Engineer: A tryptophan sits in a strand of the binding site on chorismate lyase from Haemophilus paracuniculus, and our binder is a nanobody.

The target: MIKLTDLDRFRAILQAPQNAHLNLPTNIAEWVDHQGSLTQKLLQVCGDLKVKISREEWVEISENPTACWLREVVLQCGNQNWVFAQTWIPKPTVENVAQSVLTLGDQPIGLWLFAQNPQRVDFQYGQDAETGLFYRHSHYLLHNYPLEIRELFLPDFTFKKD

The starting nanobody: QVQLVESGGGLVQPGGSLRLSCAASRSVRSFVYVGWYRQAPGKERESVASHFIGSSPDYADSVKGRFTISRDNAKNTVYLQMNSLKPEDTAVYYCTTRRSILGRDSWGQGTQVTVSS

This is the structural model for those sequences.
């Protein structure tokens, strides 16, 4: 079970500025620099991938003129915590092109999103200096409405292929 | 990182028009937010116009109906069209952008607009 203090640490790592131009080994780069849905890639190596919701709520961002729907999850394979993920969806995006995310439940949002053929308009990744954990930030337009996904690979995740 | 360079400022008579330009080092299509701020001598910086993608542009009450924010994706440029200028519009005008919903704003160096007879 993930503790509240673990969630706060993961949230802090995902707020950090990303490091451009990391020289990643091939096995790590295949995951960290993946061009498509991370969820779909995880399903290729985990037959029992589960979504554990840690936060799902409207959040007001003081510098943003509108609220965002925050969906925050841990993706688990068996008893292992593999990825901590945040999806930030501005209210106009929810209202115009993504209302179904409000009732998604424990279904992987990546499967719903990538079926919509979103355009990735920015992508960056990094490594937290204190923990060594890798993370990625992806910015998408869905029918010209923005959303952002932030994903942290947790210590139980292994970058080796099986 | 985004680099922003403003241009198009100058001296203009009351009632005149100017178009400010903000050239970006990255595609303006990817910006979730673009805005124009201004700062007159002895005053705090204030928002003039802003546009969060997917929403209608927002304007300060003092400029509504006179100023229009827009962007040109082909030229990677954000514009502020300023019509019916008043002496009270005299300020340094700054372009700002945000690439990430949670990110910090990038700022230009500013361009001077002076409205006087």

How do they meet?

Analyst: The nanobody's Leu102, in CDR3, rests on that tryptophan, the target's Trp88. CDR1 reaches the target's Val121, Leu141 and Pro146, and CDR2 its Asn64, Pro65 and Pro90. Numbering is sequential along each chain, with no antibody scheme. Every structure and every gain, loss or neutral effect here is estimated by computation, not measured.

Engineer: What does Leu102→Lys do?

Analyst: It gives a much poorer predicted binder. Leucine lies against the target's Ile61, Trp88 and Arg150, while the lysine variant cannot be placed reliably. A positive charge probably suits neither the nonpolar surface nor the arginine.

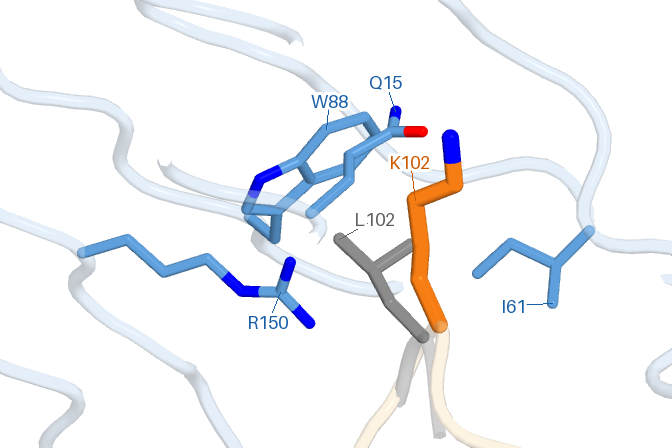
Leu102→Lys beside Ile61, Trp88 and Arg150, with the old side chain gray, the new one orange and target residues blue. Dashes in these pictures mark polar contacts in a single prediction; the text counts only contacts that most of the models share.

Engineer: And Val32→Tyr + Leu102→Ile?

Analyst: The pair is predicted to stabilize the complex greatly, and this becomes the parent sequence. In CDR1, tyrosine keeps valine's contact with the target's Pro146 and adds Pro90, plausibly because an aromatic ring fits well against prolines. Isoleucine retains Trp88 and Arg150 but leaves Ile61, and the binder's Arg98 gains a hydrogen bond to the target's Asn64. Neither change can be credited alone.

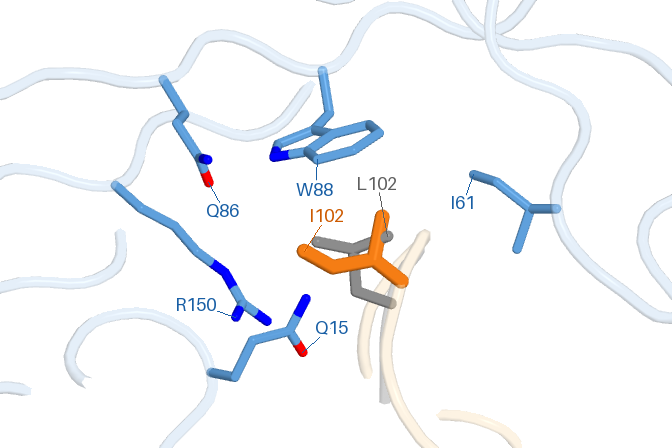
Leu102→Ile near the target's Ile61, Trp88 and Arg150.

Engineer: How does Arg29→Tyr + Phe52→Val fare?

Analyst: It is a poorer predicted binder. In CDR1, Arg29 hydrogen-bonds to the target's Gln119, whereas tyrosine only grazes Val121 and Asp122. In CDR2, Phe52 covers the target's Asn64 and Pro65, which the shorter valine seems unable to reach. Either loss could matter.

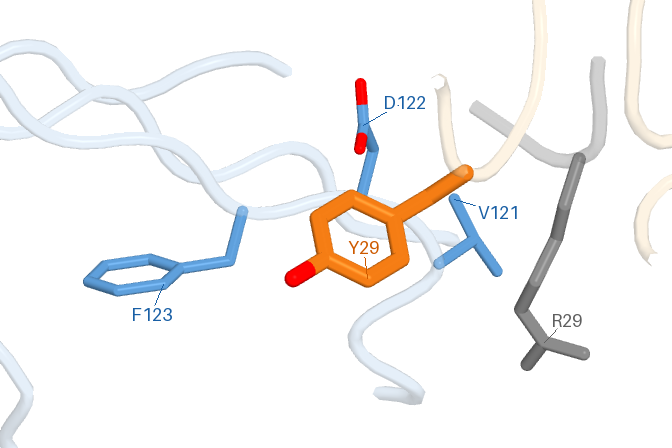
Arg29→Tyr by the target's Val121, Asp122 and Phe123, with the old binder overlaid on the new pose.

Engineer: What about Tyr32→Trp + Ser100→Asp?

Analyst: These are predicted to destabilize the complex severely. Tryptophan keeps the target's Pro90 and trades Pro146 for Cys68, Trp88 and Glu148. In CDR3, serine's hydrogen bonds to the target's Glu148 and Arg150 give way to aspartate's contacts with His137 and His139. That puts a negative charge near Glu148, a likely cost, though the bulkier ring may contribute.

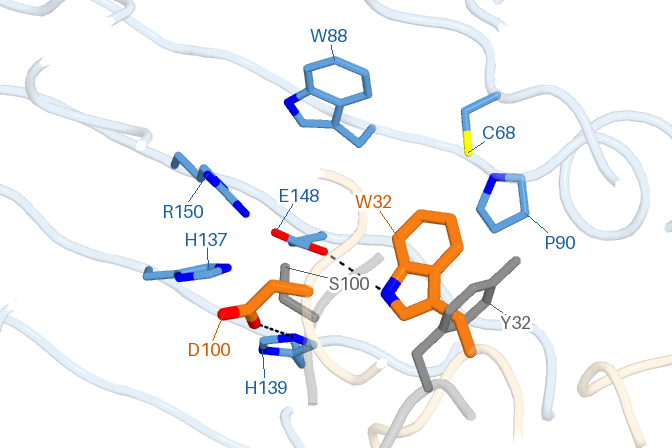
Tyr32→Trp + Ser100→Asp among the target's Trp88, Pro90, His139 and Glu148.

Engineer: Suppose we take Ile102→Glu.

Analyst: The result is a far poorer predicted binder. Glutamate keeps isoleucine's contact with the target's Trp88, adds Ile61 and forms a salt bridge with Arg150, but the binder's Ser100 loses its hydrogen bonds to Glu148 and Arg150. The bridge apparently cannot repay that loss and the cost of burying a charge.

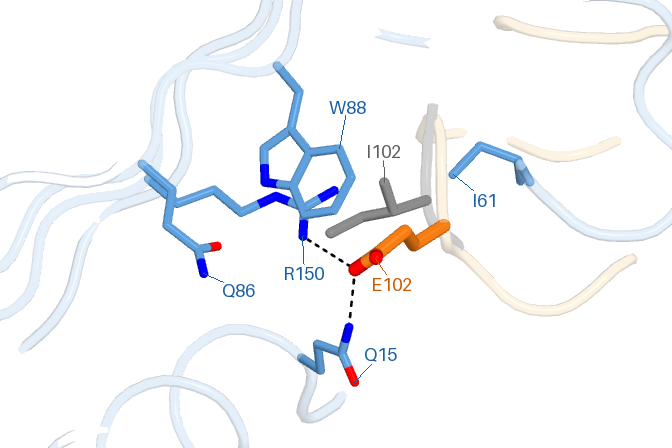
Ile102→Glu beside the target's Ile61, Trp88 and Arg150.

Engineer: What happens in CDR2 with Phe52→Leu + Gly54→Leu?

Analyst: The complex is predicted to be strongly destabilized. Leu54 settles against the target's Pro92, Tyr145 and Pro146, a patch glycine hardly reaches. Leu52, however, gives up Pro65 and only brushes Asn64 and Thr66, while the binder's Tyr32 leaves Pro90. Filling one space may displace the neighboring loops.

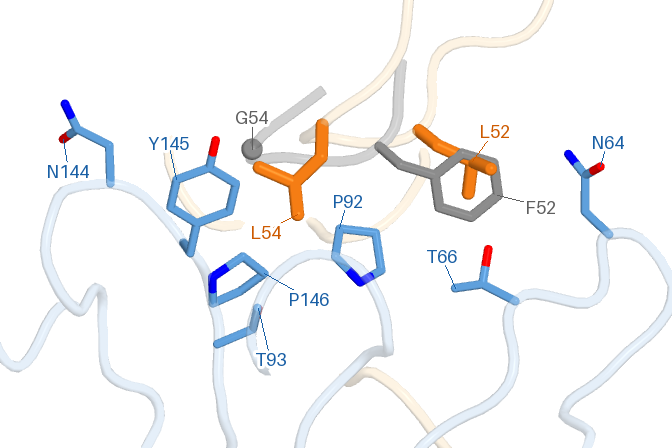
Phe52→Leu + Gly54→Leu near the target's Asn64, Pro92, Tyr145 and Pro146.

Engineer: And Ser30→Asp + Arg98→Phe?

Analyst: That variant is a much poorer predicted binder, with no dependable binding geometry. In the parent sequence, Ser30 of CDR1 touches the target's Val121 and Asp122, and Arg98 of CDR3 bonds to Glu63 and Asn64. Adding an acid and removing a base near acidic target residues could both hurt.

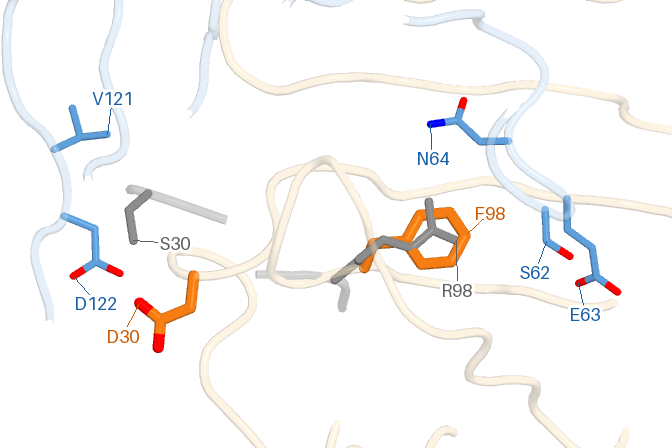
Ser30→Asp + Arg98→Phe with the target's Glu63, Asn64, Val121 and Asp122.

Engineer: What does Phe52→Leu do alone?

Analyst: It is predicted to destabilize the complex. Leucine holds the target's Pro65 but loses phenylalanine's contact with Asn64, and the binder's Arg98 no longer bonds to that asparagine. The broad ring seems to support this loop better than an aliphatic side chain.

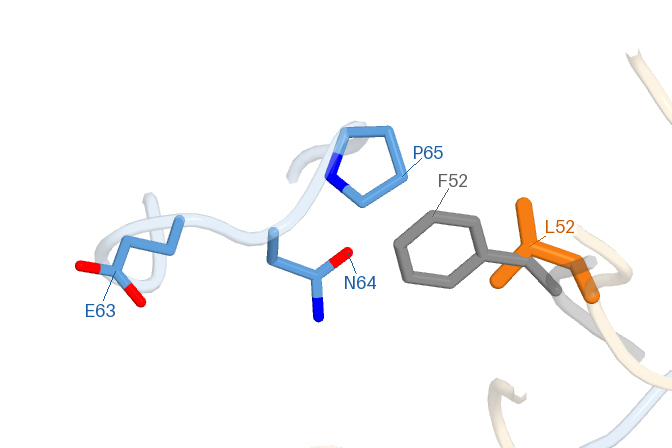
Phe52→Leu beside the target's Glu63, Asn64 and Pro65.

Engineer: How about Ser100→Arg + Ile102→Val?

Analyst: Together they make a far poorer predicted binder. Arginine replaces serine's hydrogen bonds with salt bridges to the target's Asp122 and Glu148. Valine keeps Trp88 and Arg150 and adds backbone hydrogen bonds. The binder's Arg98 and Ile101 lose their bonds to Asn64, but the contacts don't fully explain so large a drop.

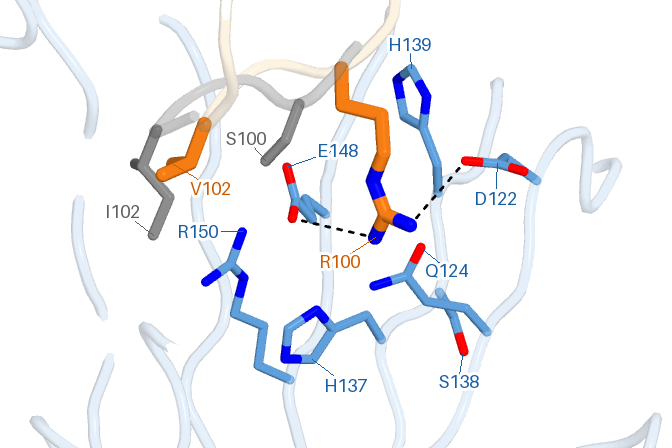
Ser100→Arg + Ile102→Val near the target's Asp122, Glu148 and Arg150.

Engineer: What comes of Ser30→Asn + Ile101→Leu?

Analyst: They are predicted to destabilize the complex substantially. Asn30 keeps the target's Val121 but not Asp122. In CDR3, Ile101 lies on the target's Pro90 and Leu147, with backbone bonds to Asn64 and Glu148. Leucine gains Ile61, Cys68 and Trp88 but drops Leu147 and Asn64, so the altered branching may shift the loop.

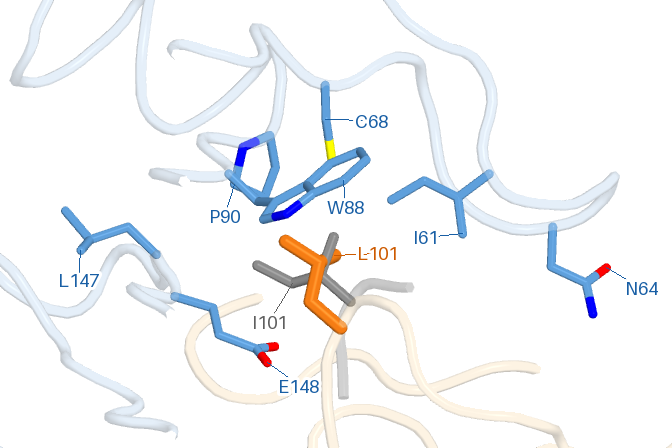
Ile101→Leu among the target's Ile61, Trp88, Pro90 and Leu147.

Engineer: And Ile101→Phe?

Analyst: This is a much poorer predicted binder. The ring moves toward the target's Val59, Ile61, Cys68 and Trp88, abandoning Pro90, Leu147 and both of isoleucine's backbone bonds. The binder's Tyr32 also leaves Pro146. Shape seems to matter more here than added nonpolar bulk.

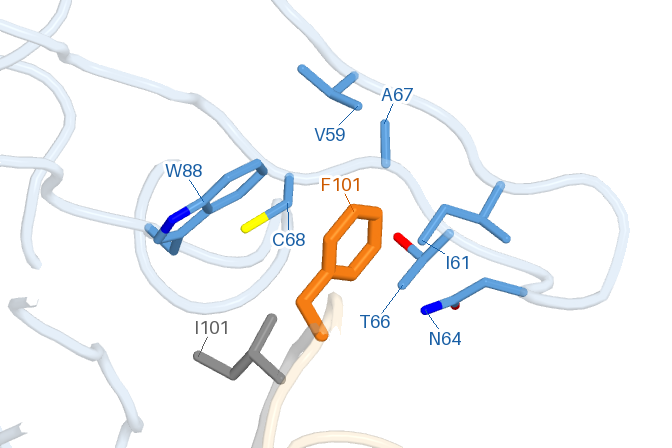
Ile101→Phe near the target's Val59, Ile61, Cys68 and Trp88.

Engineer: What about Asp58→Lys + Ser100→Phe?

Analyst: This is a better predicted binder and becomes the parent sequence. Phenylalanine exchanges serine's hydrogen bonds for a broad fit across the target's Asp122, Phe123, Gln124, His137, His139 and Glu148, and the binder's Ser30 gains a backbone bond to His139. Position 58, in CDR2, makes no lasting contact either way. The ring is the likelier cause, though the charge reversal may contribute.

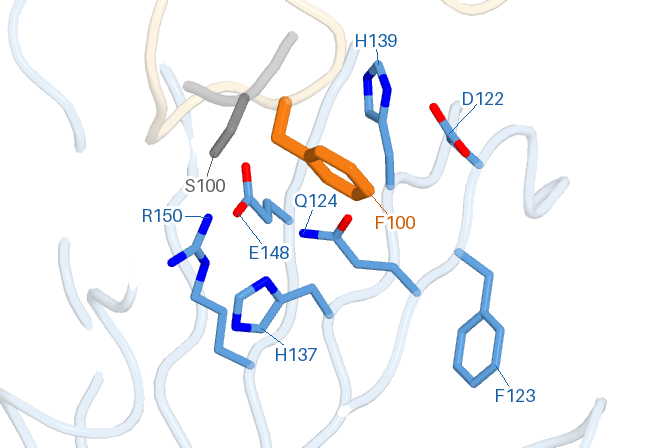
Ser100→Phe by the target's Asp122, Gln124, His137, His139 and Glu148.

Engineer: What if we make Tyr32→Val + Phe100→Ser?

Analyst: The complex is predicted to be heavily destabilized. Valine loses the target's Pro90 and scarcely meets Pro146. Serine restores the bonds to Glu148 and Arg150 but uncovers the histidines, and the binder's Arg26, in CDR1, loses a salt bridge to Asp122. Removing both rings probably leaves too little surface engaged.

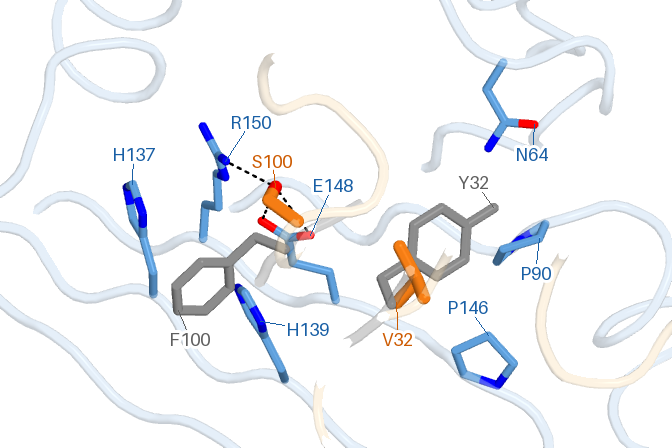
Tyr32→Val + Phe100→Ser with the target's Pro90, His139, Pro146 and Glu148.

Engineer: How does Phe100→His compare?

Analyst: It yields a poorer predicted binder. Histidine hydrogen-bonds to the target's Asp122 and touches His139, but loses the rest of phenylalanine's footprint. The binder's Arg26, Ser30 and Arg99 also lose polar contacts. This single change suggests that the larger, nonpolar ring suits these strands better.

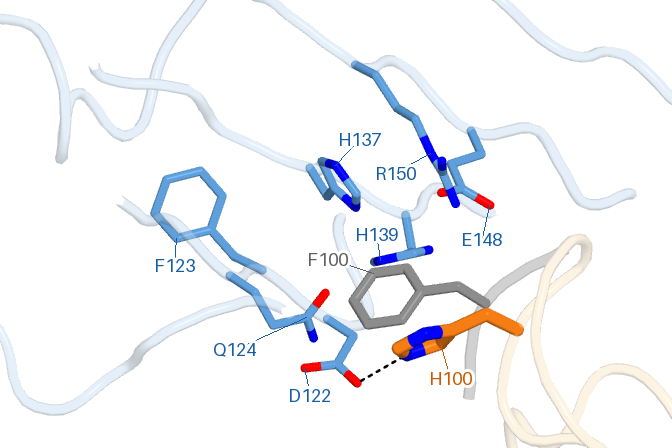
Phe100→His beside the target's Asp122, His137 and His139.

Engineer: And Tyr32→Val + Ile102→Leu?

Analyst: The pair is predicted to destabilize the complex greatly. Valine touches the target's His139 and Pro146 but misses Pro90. Leucine keeps Ile61, Trp88 and Arg150, yet lacks the backbone bonds to Glu148 and Arg150 that isoleucine makes in this parent sequence. The changes still can't be separated.

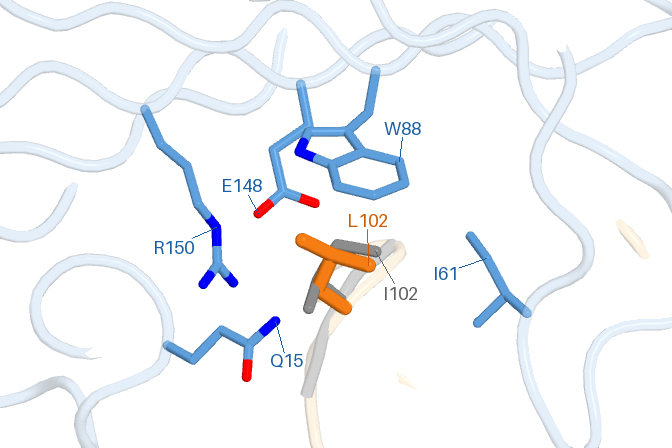
Ile102→Leu near the target's Ile61, Trp88, Glu148 and Arg150.

Engineer: What does Gly54→Val + Phe100→Ser give?

Analyst: It gives a poorer predicted binder. Valine fits against the target's Pro90, Pro92 and Pro146, where glycine has little contact. Serine bonds to Glu148 and Arg150 in place of the ring's wide coverage, and the binder's Ser30 and Arg99 lose backbone bonds to His139. Any benefit from valine seems insufficient to compensate.

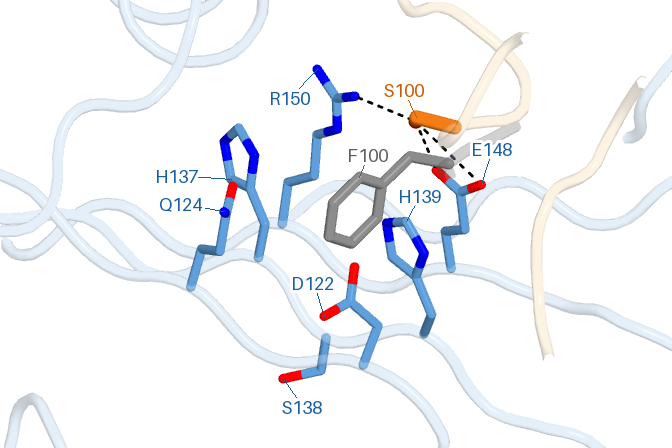
Phe100→Ser by the target's Asp122, His139, Glu148 and Arg150.

Engineer: How does Phe100→Ser + Ile102→Leu turn out?

Analyst: It is predicted to destabilize the complex. Serine only skims the surface phenylalanine covers, and leucine keeps its side-chain contacts without isoleucine's backbone bonds. The drop is smaller than when either change accompanies Tyr32→Val, which indirectly suggests that the tyrosine matters.

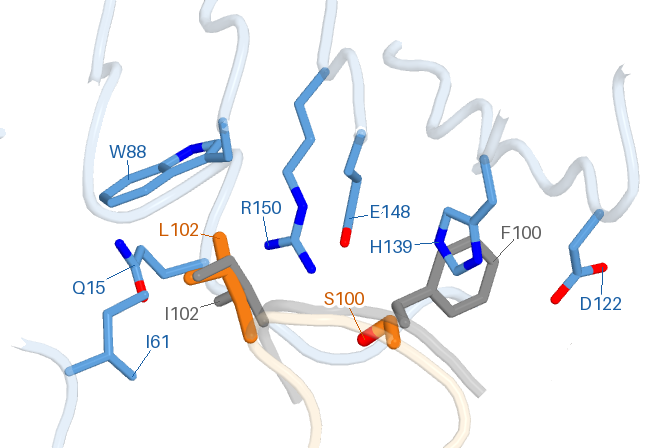
Phe100→Ser + Ile102→Leu among the target's Trp88, His139, Glu148 and Arg150.

Engineer: And Ile53→Thr, in CDR2?

Analyst: It is a better predicted binder and becomes the parent sequence. Threonine keeps the target's Pro146 and releases Leu141. The binder's Tyr32 gains His139, while Ser30 and Arg99 lose their backbone bonds to it. A smaller side chain may let the tyrosine settle, but the contacts don't clearly explain the gain.

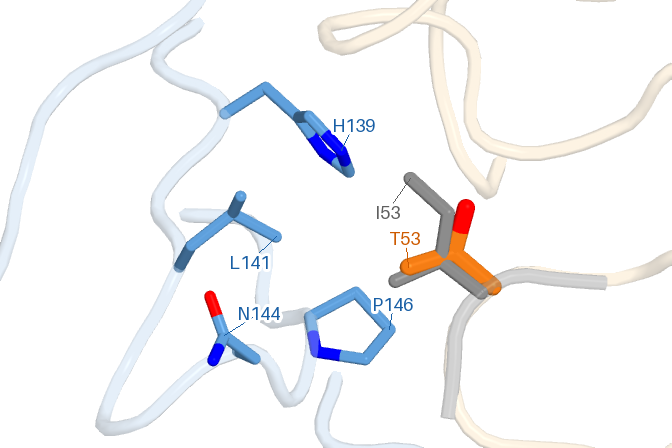
Ile53→Thr near the target's His139, Leu141 and Pro146.

Engineer: Which design comes out best overall?

Analyst: That one, carrying Val32→Tyr + Ile53→Thr + Asp58→Lys + Ser100→Phe + Leu102→Ile. It is a far better predicted binder than the start, with a confidently modelled interface.

Its sequence: QVQLVESGGGLVQPGGSLRLSCAASRSVRSFYYVGWYRQAPGKERESVASHFTGSSPKYADSVKGRFTISRDNAKNTVYLQMNSLKPEDTAVYYCTTRRFIIGRDSWGQGTQVTVSS

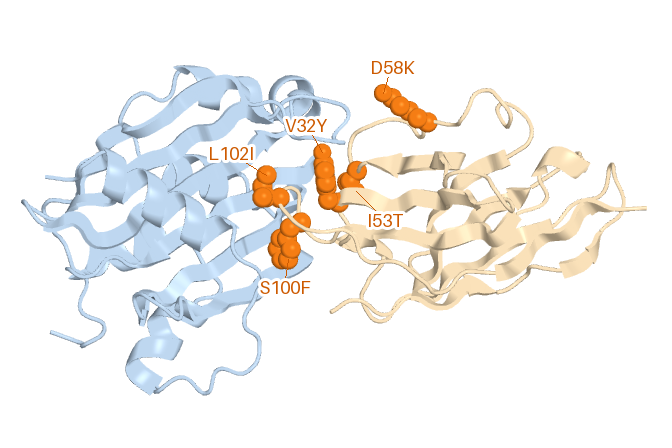
The whole final complex, with the target pale blue, the binder pale orange and side chains that differ from the start as orange spheres.

Engineer: So what does this target want from a binder?

Analyst: The predictions favor a closely fitted CDR3: phenylalanine at 100 across the target's His137 and His139, isoleucine at 101 on Pro90 and Leu147, and isoleucine at 102 on Trp88, with backbone bonds to Glu148 and Arg150. Around it, they favor Tyr32 against the target's Pro90 and Pro146, Phe52 over Asn64 and Pro65, and a compact threonine at 53. The binder's Arg26, Arg29, Arg98 and Arg99 supply polar links to Asp122, Gln119, Asn64 and Gln124, though none is changed on its own.

The predictions disfavor charge at 102, an oversized side chain at 101, and smaller replacements for the rings at 52 and 100. Evidence from paired changes also argues against charge at 100, acid at 30, replacing Tyr32 and enlarging Gly54. Extra contacts or salt bridges are no assurance of a predicted gain, especially when existing hydrogen bonds are lost.